# Side-chain replacements in a minibinder against UPF0235 protein EKL02_04625

How can a helical binder grip a surface where small nonpolar side chains lie among charged ones? Burying carbon favors association, but a polar group stripped of water needs a new partner. This was the problem posed by a site on UPF0235 protein EKL02_04625, from Burkholderiales. Every structure and binding outcome below was computed, and none was measured in the laboratory.

Target sequence: MSRKEGKPATACLRLQVQVMPNAKRTGVAGMHGDALKIRLQAQPVEGKANEALVRFVADALALPKSAVAVSHGATSRRKLLEIVAPGMTTESVREALLARANAE

Starting binder, 80 residues: SEEYELGRKFVKAYKRFARGEPEGPEALKRVAREAVEMYRRKGRDRSARRLIEIIRELLREAEGSLSEEDRRFLRELERI

A model of the two together, with the target as the first chain:
Amino acid sequence: MSRKEGKPATACLRLQVQVMPNAKRTGVAGMHGDALKIRLQAQPVEGKANEALVRFVADALALPKSAVAVSHGATSRRKLLEIVAPGMTTESVREALLARANAE
Amino acid sequence: SEEYELGRKFVKAYKRFARGEPEGPEALKRVAREAVEMYRRKGRDRSARRLIEIIRELLREAEGSLSEEDRRFLRELERI
Repeated sequence: MSRKEGKPATACLRLQVQVMPNAKRTGVAGMHGDALKIRLQAQPVEGKANEALVRFVADALALPKSAVAVSHGATSRRKLLEIVAPGMTTESVREALLARANAE
Repeated sequence: SEEYELGRKFVKAYKRFARGEPEGPEALKRVAREAVEMYRRKGRDRSARRLIEIIRELLREAEGSLSEEDRRFLRELERI
């Protein structure tokens, strides 16, 4: 039997978020159930809210914007983000983002 | 925006690649070509460059499955 060559790539991180559009400032607002609440200044128009969300999360994690995508819930306030971030875990990402909320 | 849509394409291609799907490396190369075009058109956009770098490293790790043409493509990416 032949073995697979190479090291498998790390799977995408998955982060559930609850978006609160039309906010006065963008930021993390804590948890809503198992989803991270994120306030966005963006209008509640699908394209603008999704782009603002991706930009905020990528910037907060020091990733290129193209490493973060909305994979589910593009027209919903509850969204699933998929993030290509080698060396991080979903838990470490959530903790880092929640730490920004505690600055309030 | 073009960057947002490119990100959606990248994550989709990455998932195929990470699962070991046979089309994974080719999907990543298609995204890299789009990123290079965006990089050149938009005055050497830093976000596009960062994506090119990520794809270059992913493809290097899969080097055993790349054709000579694809290895040449990687060498071109290294110049960006």

The binder's first helix lay across target Ala69, Glu82 and Val84, reaching the Glu51 helix on one side and the Thr10 loop on the other. Its third helix met target Pro64 and Ser66. All replacements were in the binder, and each mutant was compared with its parent, the best design up to that point.

## p.Ser1Leu

With p.Ser1Leu at the N-terminus, the mutant was predicted to bind worse. Ser1 had hydrogen-bonded to target Glu51 through its backbone. Leucine kept that bond and also leaned against the glutamate, but a greasy side chain beside an exposed carboxylate probably offered little useful burial.

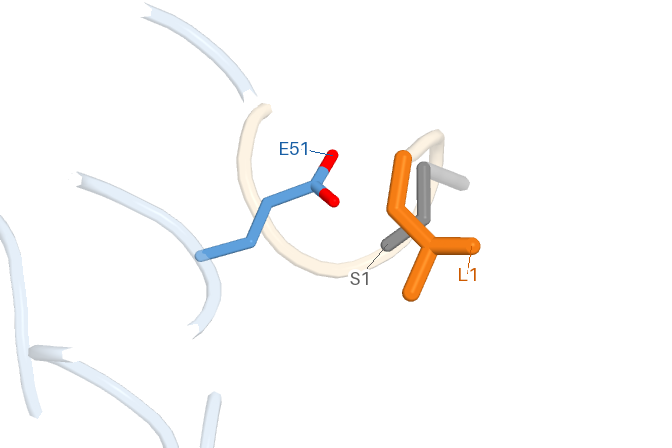
The p.Ser1Leu site and target Glu51, with the old side chain in gray, the new one in orange and target residues in blue. The close-ups each come from a single predicted structure, whose polar contacts are dashed; a bond that most other predictions lack is treated as absent in the text.

## p.Tyr4Lys and p.Tyr14Met

Combining p.Tyr4Lys and p.Tyr14Met had a strongly negative predicted effect. In helix 1, Tyr4 had rested on target Asn50, Glu51 and Val54, while Tyr14 had covered target Thr10, Cys12 and Val84 and hydrogen-bonded to the Thr10 backbone. The mutant could not be placed reliably. Losing both broad rings may explain this, though their contributions could not be separated.

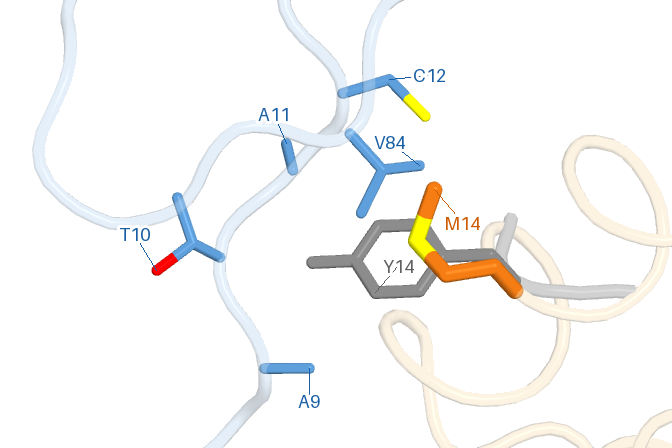
The p.Tyr14Met replacement, laid onto the parent's pose near target Thr10, Cys12 and Val84.

## p.Lys15Arg

The helix 1 replacement p.Lys15Arg was expected to reduce affinity. Lys15 had touched target Cys12 and formed a salt bridge with Glu82, despite the like charge of target Arg14 nearby. Arginine kept the bridge but left Cys12. Binder Val11 gained contact with target Glu82, while binder Ile54 lost target Pro64. Preserving the charge was apparently not enough when the shape changed.

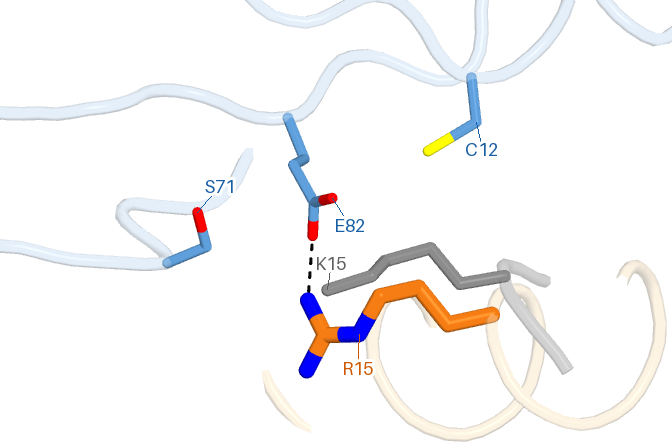
The p.Lys15Arg site with target Cys12, Ser71 and Glu82.

## p.Tyr4Gln

The p.Tyr4Gln mutant came out behind in the prediction. Glutamine retained contact with target Glu51 but not Asn50 or Val54, and binder Ser1 lost its backbone hydrogen bond. A flexible amide probably could not cover the target helix as the flat ring had.

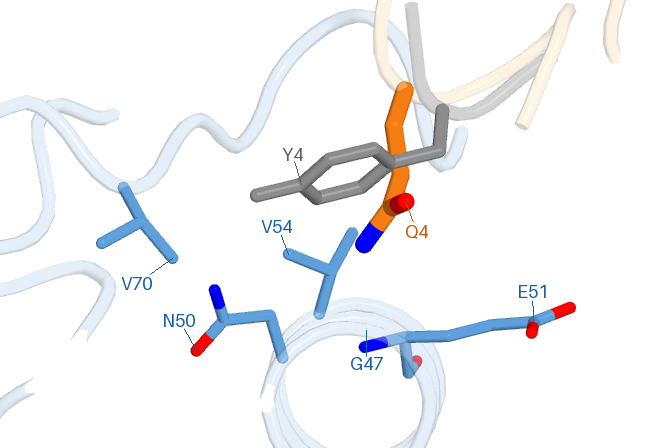
The p.Tyr4Gln site with target Asn50, Glu51 and Val54.

## p.Ser47His

In helix 3, p.Ser47His was inferior by the score. Serine had only grazed target Pro64, Lys65 and Ser66, whereas histidine pressed against Lys65. The added contact brought no predicted benefit, perhaps because a ring was too bulky here.

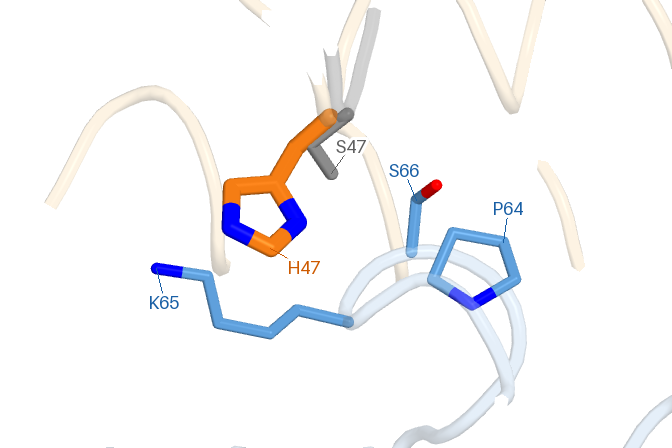
The p.Ser47His site with target Pro64, Lys65 and Ser66.

## p.Gly7Thr and p.Arg50Val

Together, p.Gly7Thr and p.Arg50Val were predicted to bind much worse. Gly7, in helix 1, had lain just within reach of target Ser66 and Ala69, and Arg50, in helix 3, had rested on target Pro64. No dependable binding arrangement emerged. Threonine may have crowded a close approach, or valine may have been too short to substitute for arginine.

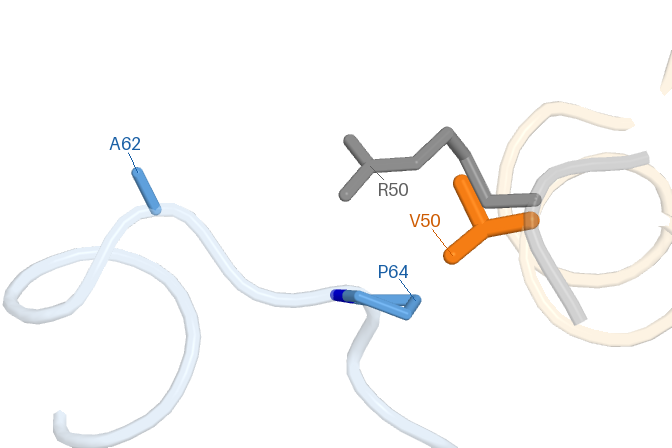
The p.Arg50Val replacement, superimposed on the parent's pose beside target Ala62 and Pro64.

## p.Ser47Asp and p.Leu58Ile

The helix 3 pair p.Ser47Asp and p.Leu58Ile came out ahead in the prediction. Asp47 only brushed target Pro64, and Ile58 lightly touched target Val84 and Pro86, where leucine had made no lasting contact. Elsewhere, binder Tyr39 gained contact with target Pro64 and hydrogen bonds to Ser66, while binder Leu51 lost Ser66. A small acid might suit the neighborhood of target Lys65, but neither replacement was tested alone. Both were carried forward in the new parent.

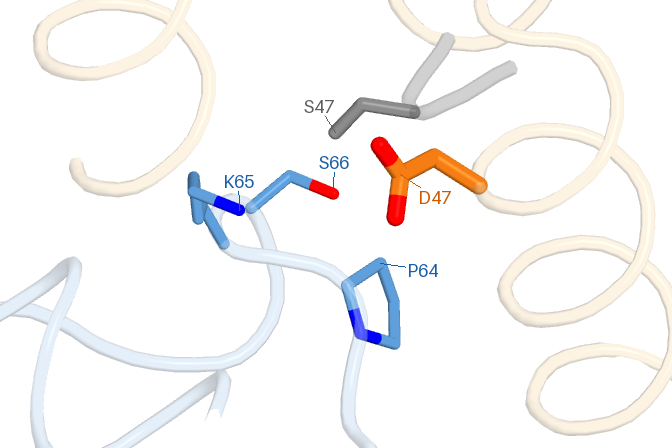
The p.Ser47Asp site with target Pro64, Lys65 and Ser66.

## p.Tyr4Asn

For p.Tyr4Asn, the predicted effect was negative. The tyrosine's contacts with target Asn50, Glu51 and Val54 dwindled to a faint touch on Glu51, and binder Ser1 again lost its backbone hydrogen bond. As with glutamine, this suggested that the ring both covered the target and steadied the binder's N-terminus.

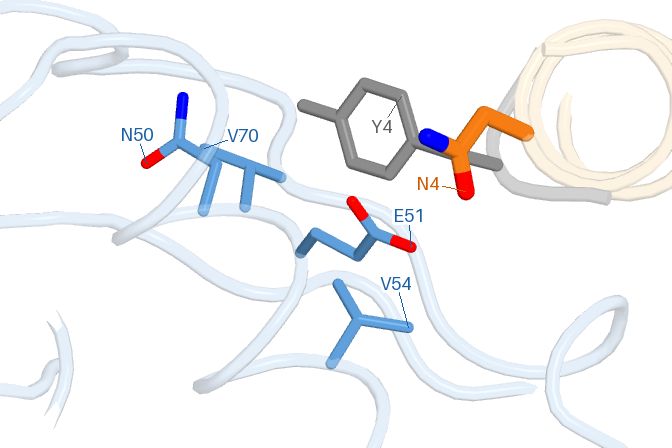
The p.Tyr4Asn site with target Asn50, Glu51 and Val54.

## p.Asp47Trp

Introducing p.Asp47Trp was expected to reduce affinity sharply. Aspartate had sat at the edge of target Pro64, but with tryptophan the complex had no trustworthy geometry. Taken with the histidine mutant, this suggested little room for a ring at position 47.

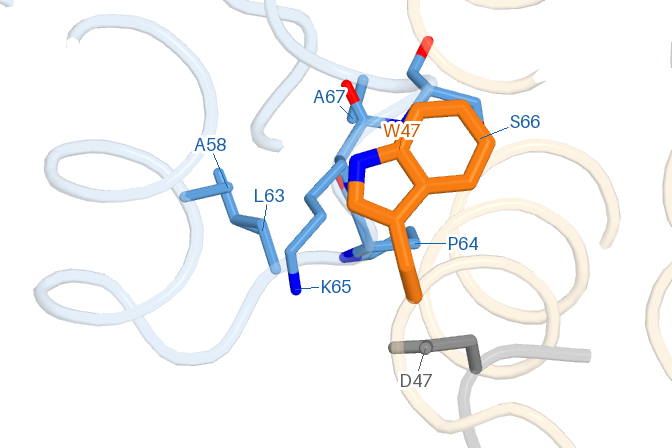
The p.Asp47Trp replacement, laid onto the parent's pose near target Pro64, Lys65 and Ser66.

## p.Ser1Gly

Predicted binding was essentially unchanged by p.Ser1Gly. In this parent, Ser1 bonded to target Glu51 through both side chain and backbone. Glycine kept the backbone bond, and binder Arg50 lost contact with target Ala62. The serine hydroxyl thus seemed dispensable, although the parent was retained.

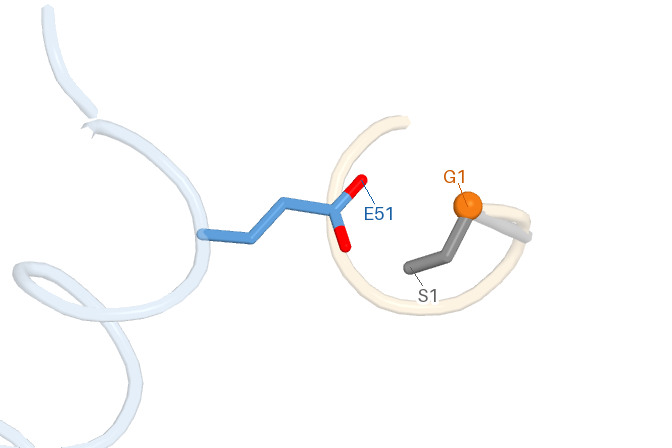
The p.Ser1Gly site with target Glu51.

## p.Phe10His and p.Arg50Pro

The mutant carrying p.Phe10His and p.Arg50Pro fell far behind in the prediction. Phe10, in helix 1, had lain against target Val84, and Arg50 against target Ala62. The binder now docked another way, with His10 hydrogen-bonded to the target Ala62 backbone and Pro50 on target Pro86. Histidine is more polar than phenylalanine, and proline interrupts helical hydrogen bonding, so either could have upset the fit.

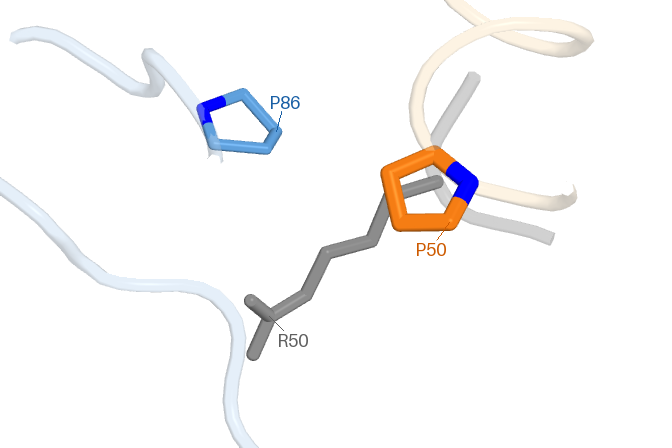
The p.Arg50Pro site and target Pro86, with the parent laid onto the new pose.

## p.Ser1His and p.Val11Phe

Pairing p.Ser1His with p.Val11Phe gave a mutant far inferior by the score. His1 lost the bonds to target Glu51. In helix 1, Val11 had sat on target Ala69, whereas phenylalanine spread across Cys12, Ala67 to Ala69 and Glu82 to Val84. Meanwhile, binder Tyr4 lost target Asn50 and Val54. The ring may have levered the helix away, though His1 could share the blame.

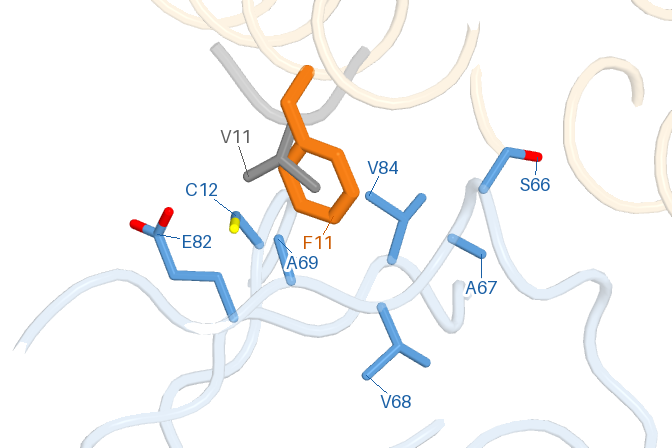
The p.Val11Phe site with target Cys12, Ala69, Glu82 and Val84.

## p.Ile58Trp

The p.Ile58Trp mutant was predicted to bind worse. Tryptophan settled firmly against target Val84 and Pro86, which isoleucine had only skimmed. These seemingly suitable nonpolar contacts did not explain the result.

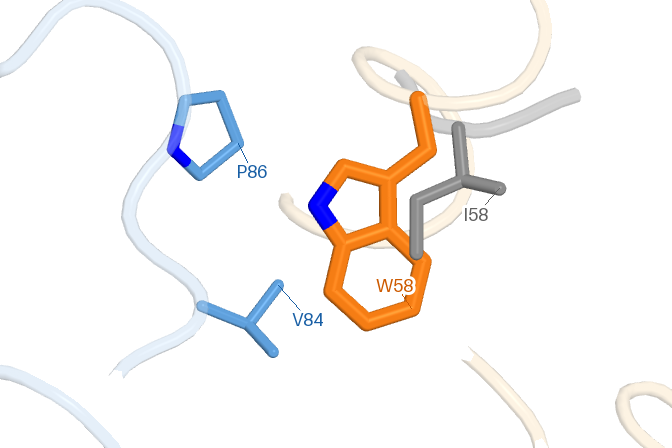
The p.Ile58Trp site with target Val84 and Pro86.

## p.Val11Tyr

On its own, p.Val11Tyr had a large negative predicted effect. Tyrosine reached past target Ala69 to Ser71 and Glu82, hydrogen-bonding to the latter, and binder Ile58 gained contact with target Val84. However, binder Lys15 lost its Glu82 salt bridge and Cys12 contact, and binder Tyr14 lost its bond to the target Thr10 backbone. As with phenylalanine, a larger side chain seemed to gain contacts at its neighbors' expense.

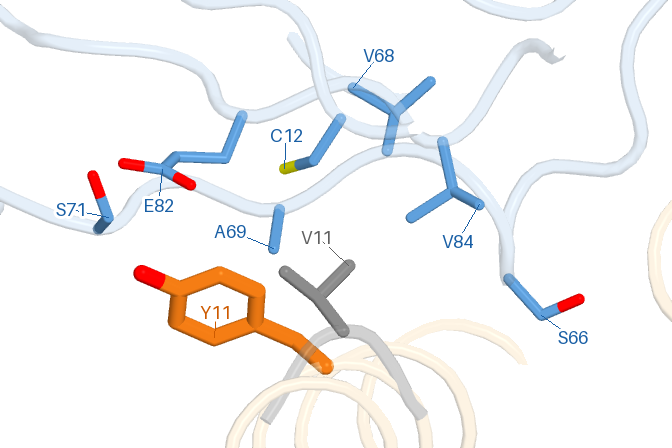
The p.Val11Tyr site with target Ala69, Ser71 and Glu82.

## p.Arg44Glu

The loop replacement p.Arg44Glu was expected to enhance affinity greatly. Arg44 had been in marginal contact with target Lys65, and glutamate made no persistent contact at all. Reversing the charge plausibly relieved repulsion, which acts even without touching. Binder Val11 gained contact with target Val84, Asp47 with target Pro64, and Ile58 with target Thr10. Binder Tyr39 lost its hold on target Pro64 and the Ser66 backbone, and Ser1 lost its side-chain bond. This mutant became the parent.

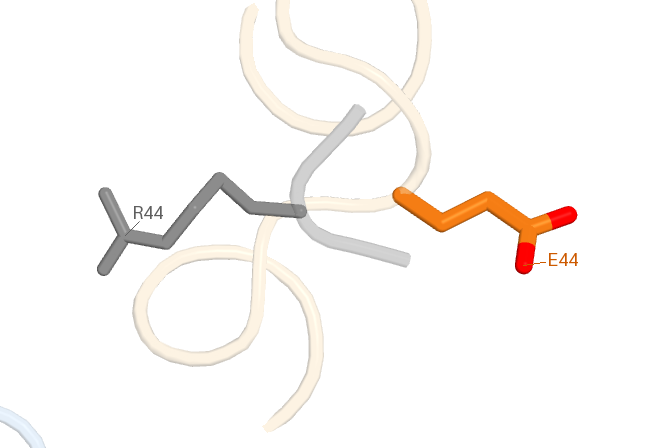
The p.Arg44Glu site, with the parent laid onto the new pose and no target residue close enough to draw.

## p.Gly7Leu and p.Val11His

With p.Gly7Leu and p.Val11His, the mutant was predicted to bind far worse. Gly7 had passed close to target Ser66 and Ala69, and Val11 now nestled against target Ala69, Glu82 and Val84. The mutant's placement was too uncertain to interpret. Both replacements added bulk to the same helix face, making crowding a plausible cause.

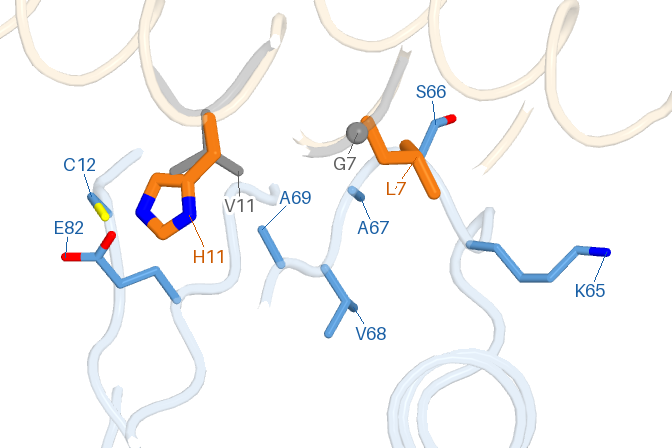
The p.Gly7Leu and p.Val11His replacements, laid onto the parent's pose near target Ser66, Ala69 and Glu82.

## What this target wants from a binder

The best design carried p.Arg44Glu, p.Ser47Asp and p.Leu58Ile. It was predicted to bind far better than the starting binder, with a confidently modelled interface.

Final sequence: SEEYELGRKFVKAYKRFARGEPEGPEALKRVAREAVEMYRRKGEDRDARRLIEIIREILREAEGSLSEEDRRFLRELERI

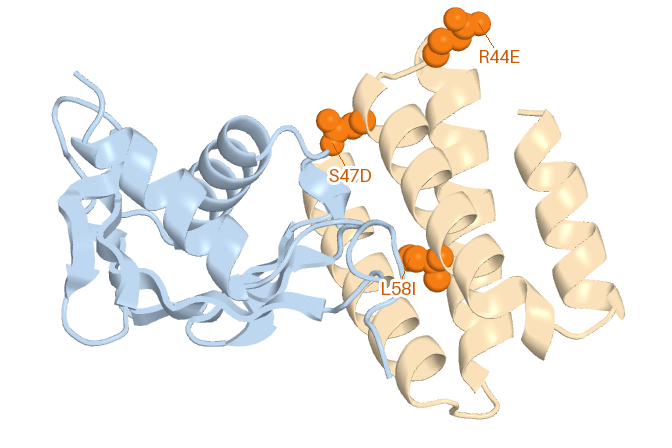
The final complex, with the target pale blue, the binder pale orange and the side chains that differ from the start as orange spheres.

In helix 1, the predictions favored Tyr4 over smaller amides against the target's Glu51 helix, compact Val11 over target Ala69, and Lys15 over arginine beside target Glu82. Gly7 and the aromatic Phe10 and Tyr14, both on target Val84, also appeared worth keeping, though they were replaced only in pairs. Serine or glycine served at position 1.

Helix 3 supplied the rest of the modelled interface. Asp47 and Arg50 hydrogen-bonded to the backbone of target Lys65 and Ala62, respectively. Ile54 and Glu57 met target Pro86, while Ile58 and Glu61 met target Thr10.

Near target Lys65, the predictions favored acidic residues, most clearly glutamate at binder position 44 and, less certainly, a small aspartate at 47. They disfavored positive charge at 44 and large rings at 11, 47 and 58, even when those rings added contacts.